# Recognizing a Paenibacillaceae helix-turn-helix protein with a minibinder

A surface made of helices and loops poses a mixed chemical problem. Hydrophobic side chains favor burial, while nearby charges and exposed backbone groups give up their water at a cost unless a partner replaces it. The site considered here, on a helix-turn-helix protein from Paenibacillaceae, presents all three to an 85-residue minibinder.

Target sequence: MKSWSEKKKELKSIDPKRMNELEAVAQLVNAIHQRRVELGWTQKELAVKVGLHQESIARIENGGSIPRLDTVFKLALALGMKLSLHGMEEAASASVG

Starting binder: MNEEVFAKLFEELEKAIEGDEKTIEVELTKEELEELLKNPYLYLFYAKLVLKEDKGLEDYDIKVKMKKIGEKKVEIKFTFTKISQ

The two are predicted to dock like this:
């Protein structure tokens, strides 16, 4: 039967850029979850604070849905977190000496 | 990420999907289970991507539930709902 190496080649249709996007979203959802747990809040308490149904929080934290950006914003504010974007230093910073 | 966990997920996801649900069971080593539970969102989002792109479910909302069953198994249940306009 096919080896994992052969099956992995079939999976390489997944653009590495898309994979990085998934990792970033996963890290964001994980951070939201960890902050809620750190504060000792239930999913219901967080849902009430942001005006969502508890079911919506549960689906996000079970990996069942990727939250919309406005939902991420509401969750972050309720959890005492700040959502920011920052520029990145890239190869253009290389110097010639 | 752990390629062996992805491989095991992919093997189950390749199987045919009929109806509005798919349930898979994945048997993992202790180390693989620990890796999955450390960052489940990555593996679950990957599974949804495979379903949408490789199994033709791009027009579906996919709900996912995961739970540990037994000592070395996880159950992952996918529910598909057609996205309406």

All structures and binding outcomes here are predicted by computation, and none has been measured. The starting binder has no reliably modelled position on the target. Each mutant is built on the running best and compared with it. Target residues are labelled as such, and all others belong to the binder.

## Mutant 1: F6→Y + A7→Y

With F6→Y + A7→Y, the ranking stays about the same. Both substitutions put a hydroxyl-bearing ring on helix 1, but the binder settles into no dependable pose before or after, so there are no contacts to compare. The start remains the running best.

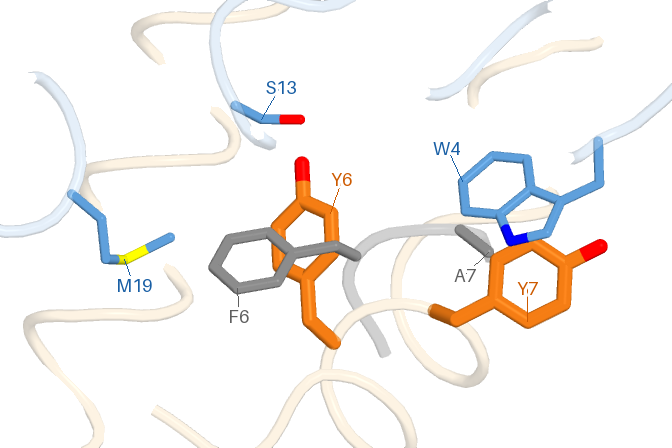
F6→Y + A7→Y, with old side chains in gray, new ones in orange, and target W4, S13 and M19 in blue. In every panel, a dashed line is a polar contact in that particular model; the text counts only contacts that most of the models share.

## Mutant 2: E11→Y + L42→N + F45→L

Computed binding is essentially unchanged by E11→Y + L42→N + F45→L. The model now places Y11 against target W4 and L11. On helix 3, N42 meets target N30, and L45 meets target A26, V29 and N62. These contacts bring no evident advantage, and the substitutions are not kept.

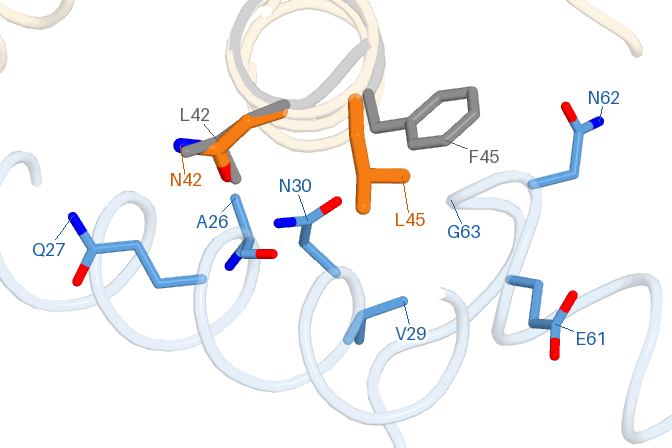
L42→N + F45→L, with the old binder laid onto the new pose, near target A26, V29, N30 and N62.

## Mutant 3: F6→L + F45→N

The pair F6→L + F45→N ranks far better than the start. In a now well-defined pose, L6 rests against target W4, while N45 hydrogen-bonds to the backbone of target E61 and lies against target N62 and G63. A small amide plausibly suits this glycine-rich loop because it can satisfy backbone groups that phenylalanine or leucine could only cover. The two substitutions share the credit, and both enter the running best.

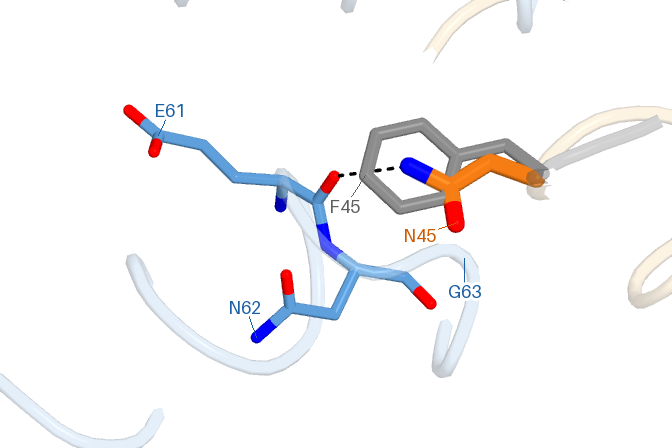
F45→N, with the old binder laid onto the new pose, beside target E61, N62 and G63.

## Mutant 4: A7→Q + K48→H

Computed binding goes down with A7→Q + K48→H. Where A7 touches only target W4, Q7 also reaches target M1 and K2. H48 keeps the lysine's hydrogen bond to the backbone of target N62 and adds one to target G63. However, E11 loses its salt bridge with target K7, which may outweigh the additions.

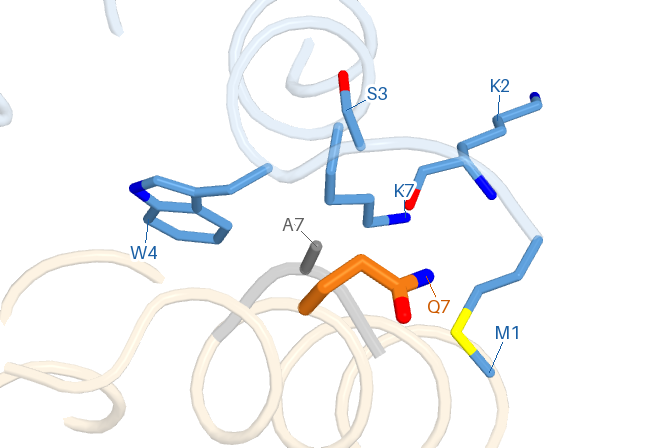
A7→Q beside target M1, K2, W4 and K7.

## Mutant 5: A7→W + Y46→V + V50→N

The combination A7→W + Y46→V + V50→N ranks far worse, and its placement becomes uncertain. In the running best, Y46 lies among target W4, L22, E23 and A26, and V50 covers target M19. Shrinking one and making the other polar probably weakens this largely hydrophobic patch, though a bulky W7 could also crowd target W4.

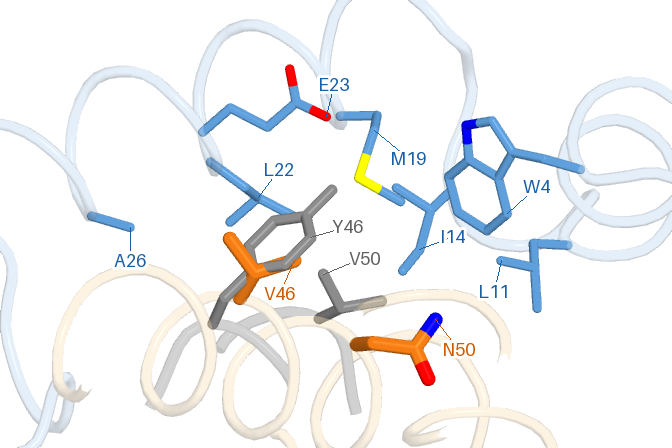
Y46→V + V50→N with target W4, M19, L22, E23 and A26.

## Mutant 6: E4→K + Y41→H + Y46→F

Computed binding goes up with E4→K + Y41→H + Y46→F. H41 preserves the tyrosine's contact with target H33 and adds hydrogen bonds to target N30, N62 and the backbone of target E61. F46 retains the ring's packing but, lacking a hydroxyl, gives up the bond to the backbone of target M19. K4 makes no lasting contact. The histidine's bonds may offset that loss, although no substitution is isolated. All three are carried forward.

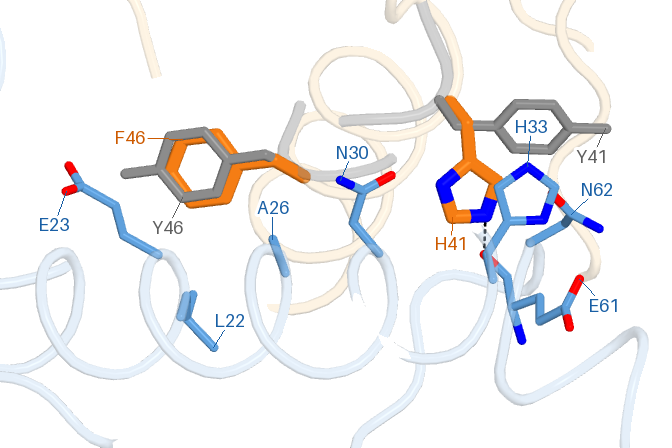
Y41→H + Y46→F among target L22, A26, N30, H33, E61 and N62.

## Mutant 7: K8→R + L49→A + V50→M

After K8→R + L49→A + V50→M, the design ranks far worse and has no trustworthy pose. Beforehand, K8 touches target M1, L49 spans target V25, A26, G64 and S65, and V50 meets target M19. Alanine is probably too short to bridge the target's helix and loop as leucine does, but the other substitutions may contribute.

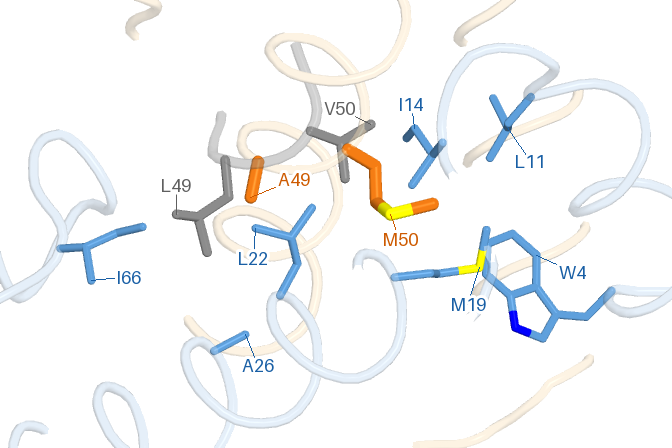
L49→A + V50→M with target I14, M19, L22, A26 and I66.

## Mutant 8: H41→Y + F46→Y + V64→S

The set H41→Y + F46→Y + V64→S ranks better and becomes the running best. Y46 regains its hydrogen bond to the backbone of target M19, and Y41 trades the histidine's bonds for packing against target H33, E61 and N62. S64, on strand 2, only grazes target N62. Meanwhile N45 gains bonds to the backbone of target I60 and G63.

That fuller network may help. Yet with both tyrosines restored, this design differs from mutant 3 only by K4 and S64, whose direct contacts are too slight to explain its higher standing.

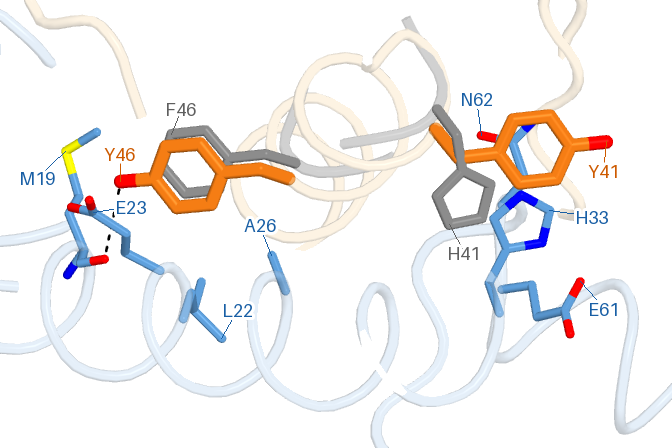
H41→Y + F46→Y among target M19, L22, E23, H33, E61 and N62.

## Mutant 9: E14→D + Y41→F + S64→A

Computed binding drops sharply with E14→D + Y41→F + S64→A. D14 replaces a like-charge approach to target E10 with a salt bridge to target K7, seemingly a good exchange. But F41 and A64 both lose touch with target N62, and N45 loses its bonds to the backbone of target I60 and G64. The hold on the loop appears to matter more than the new ion pair.

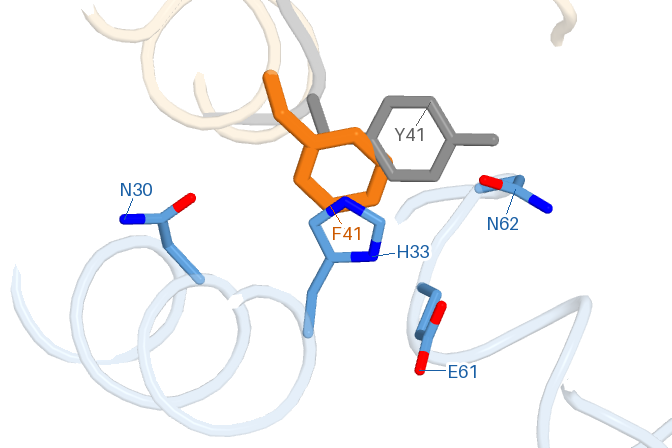
Y41→F beside target N30, H33, E61 and N62.

## Mutant 10: K52→N + E53→W + D54→I

The mutant carrying K52→N + E53→W + D54→I ranks far worse. N52 still bonds to the backbone of target G64 but no longer to that of target G63. W53 exchanges a salt bridge with target R18 for broader packing, and I54 loses the aspartate's hydrogen bonds with target S13. Added hydrophobic contact apparently fails to repay the polar interactions at this end of helix 3.

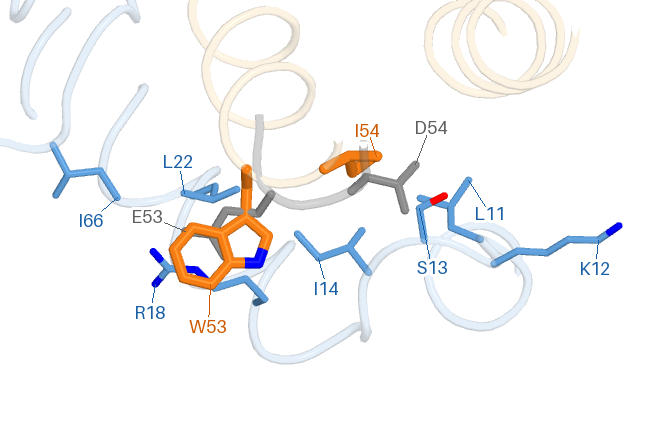
E53→W + D54→I near target S13, I14, R18 and L22.

## Mutant 11: K8→V + E14→N + L49→V

A large fall in computed binding follows K8→V + E14→N + L49→V. V8 still touches target M1, and N14 makes no persistent contact. Whereas L49 reaches target L22, A26, G64 and I66, the shorter V49 meets only target L22 and G63, and Y41 and N45 also lose contacts. Like mutant 7, this suggests that position 49 needs leucine's reach.

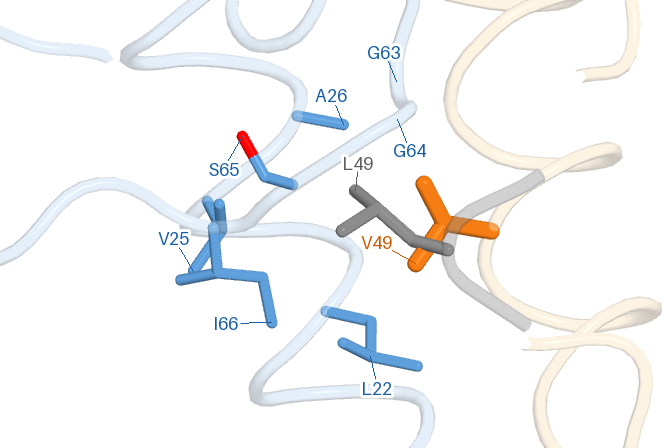
L49→V among target L22, A26, G63, G64 and I66.

## Mutant 12: Y41→F + Y46→E + K52→Q

With Y41→F + Y46→E + K52→Q, the binder ranks far worse and can no longer be placed reliably. E46 puts a carboxylate where a ring had lain against target W4, L22 and E23. Burying that charge beside another acid is likely to be costly, though the substitutions at 41 and 52 may also loosen the hold on the loop.

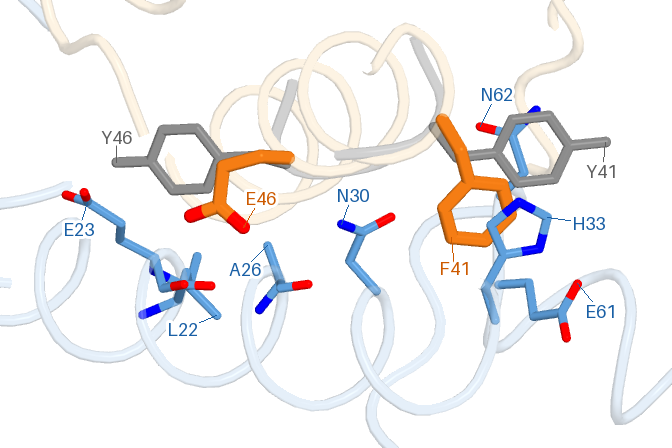
Y41→F + Y46→E, with the mutant laid onto the earlier design's pose, near target L22, E23, H33 and N62.

## Mutant 13: A7→F + K48→L

Computed binding goes down steeply with A7→F + K48→L. F7 extends the alanine's contact with target W4 to target K2, S3 and K7. L48, however, cannot form the lysine's hydrogen bonds with target N62 and merely brushes the loop. Their loss is a plausible cause, although bulk at position 7 cannot be excluded.

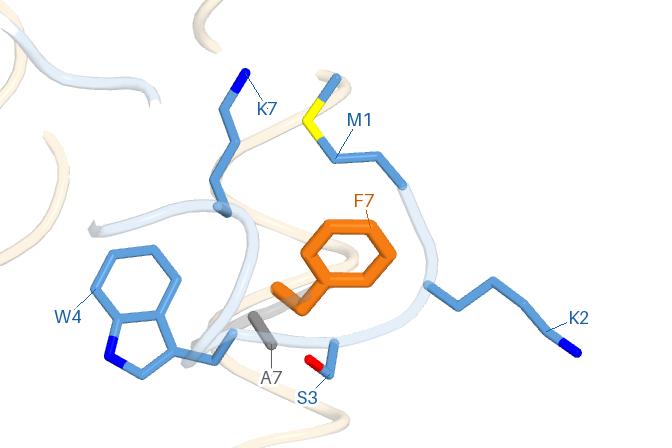
A7→F beside target K2, S3, W4 and K7.

## Mutant 14: N45→S + K48→R

The pair N45→S + K48→R ranks far worse. N45 bonds to the backbone of target I60, E61, G63 and G64, whereas S45 only skims target L22 and G63. R48 keeps the positive charge but loses the bonds to target N62. Both substitutions preserve chemical class, so the loop seems to require a particular length and geometry as well as polarity.

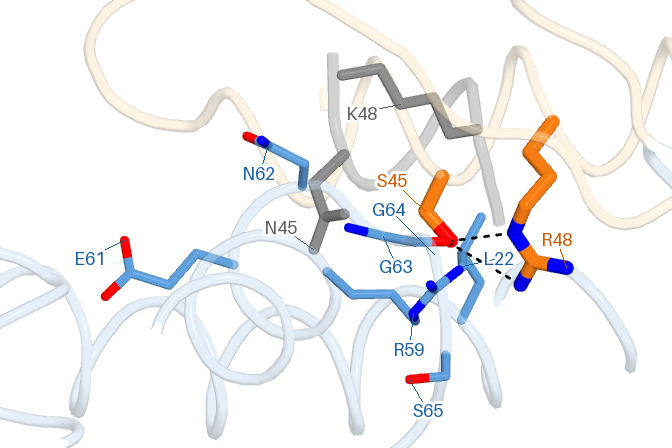
N45→S + K48→R along target E61, N62, G63 and G64.

## Mutant 15: K52→R + E53→M

Introducing K52→R + E53→M sends computed binding far down. R52 loses the bond to the backbone of target G63 and brings its positive charge near target R59. M53 lies against target L22 instead of pairing with target R18. A new repulsion and a lost attraction could together account for the decline.

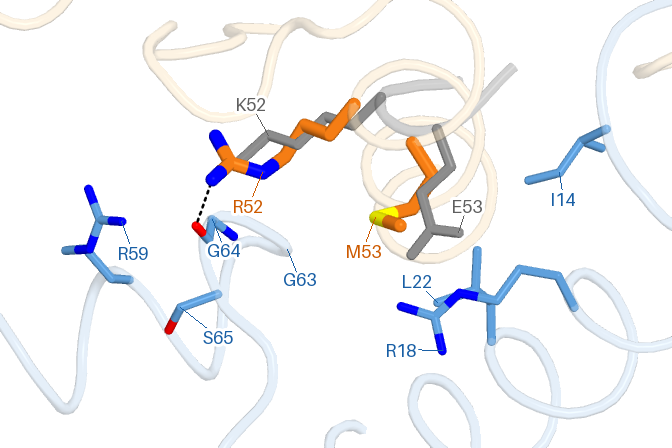
K52→R + E53→M with target R18, L22, R59, G63 and G64.

## Mutant 16: A7→E + E53→K + D54→I

The design ranks worse with A7→E + E53→K + D54→I. K53 sets a like charge beside target R18, and I54 again forfeits the hydrogen bonds with target S13. E7 adds a bond to the backbone of target W4, and Y46 gains one to target E23. These gains may be why the penalty is milder than in mutants 10 and 15, which also remove E53.

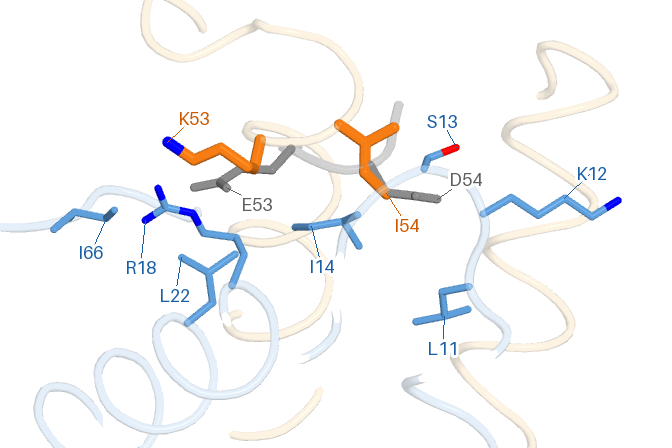
E53→K + D54→I near target S13, I14, R18 and L22.

## Mutant 17: L6→F + Y41→L + E75→L

Computed binding goes down with L6→F + Y41→L + E75→L. F6 contacts target W4 as leucine does, and position 75, on strand 3, has no stable target contact in either form. L41 keeps target H33 and N62 but loses target E61, while N45 loses its bond to the backbone of target I60. The likelier cost therefore lies near the loop.

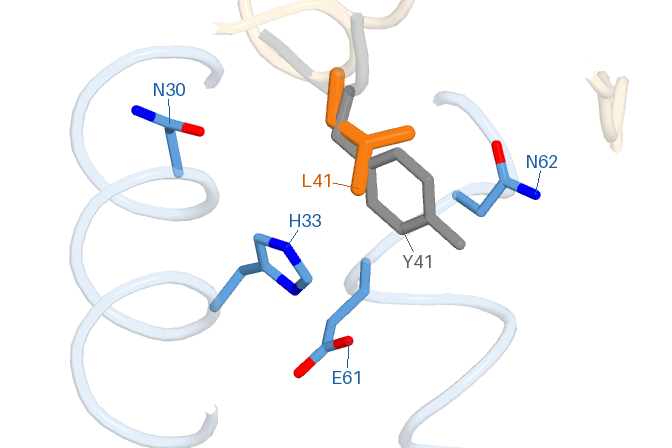
Y41→L beside target N30, H33, E61 and N62.

## Mutant 18: F10→I + K48→N + D54→L

The combination F10→I + K48→N + D54→L ranks far worse. Position 10 shifts from target W4 to target M19. N48 keeps the bond to the backbone of target N62 but not to its side chain, and L54 touches only target I14, giving up target L11 and S13. Three parts of the interface change together, so their costs cannot be separated.

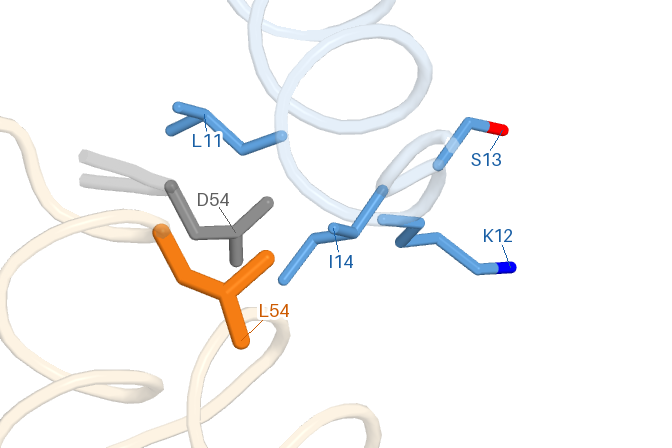
D54→L beside target L11, K12, S13 and I14.

## The overall best design

Mutant 8 is the best of the series and ranks far better than the start, from which it differs by E4→K + F6→L + F45→N + V64→S. Its interface is predicted with confidence.

Final binder: MNEKVLAKLFEELEKAIEGDEKTIEVELTKEELEELLKNPYLYLNYAKLVLKEDKGLEDYDIKSKMKKIGEKKVEIKFTFTKISQ

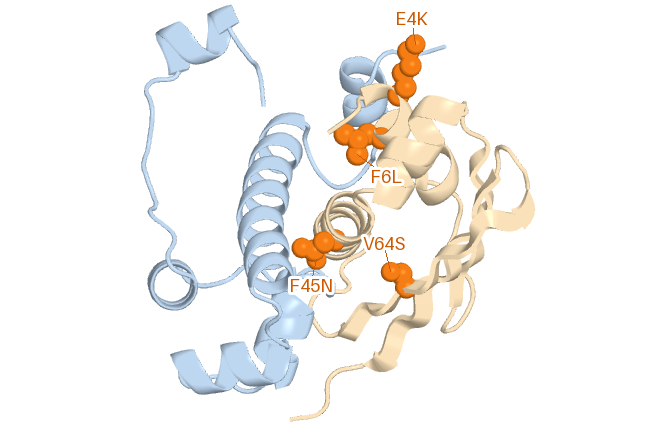
The whole final complex, with the target in pale blue, the binder in pale orange and side chains that differ from the start as orange spheres.

## What this target wants from a binder

The predictions favor a binder whose helix 3 carries most of the interface, although the role of each position is inferred from grouped substitutions. Along target residues I60 to G64, they favor hydrogen-bonding side chains of suitable reach: asparagine at 45 and lysines at 48 and 52. Beside these, a polar ring at 41, tyrosine or histidine, lies against target H33.

Over target M19, L22 and A26, the preference is for hydrophobic packing, with an aromatic ring at 46, leucine at 49 and valine at 50. At the end of the helix it turns to acids, with E53 pairing with target R18 and D54 hydrogen-bonding to target S13. Helix 1 completes the interface by surrounding target W4 with L6, A7 and F10, while E11 pairs with target K7.

The predictions weigh against shortening residue 49, removing the ring at 46, or replacing the acids at 53 and 54 with hydrophobic or basic residues, and no mutant with a larger residue at 7 ranks better. Even conservative exchanges facing the glycine-rich loop deserve caution, because contacts gained elsewhere repeatedly fail to make up for hydrogen bonds lost there.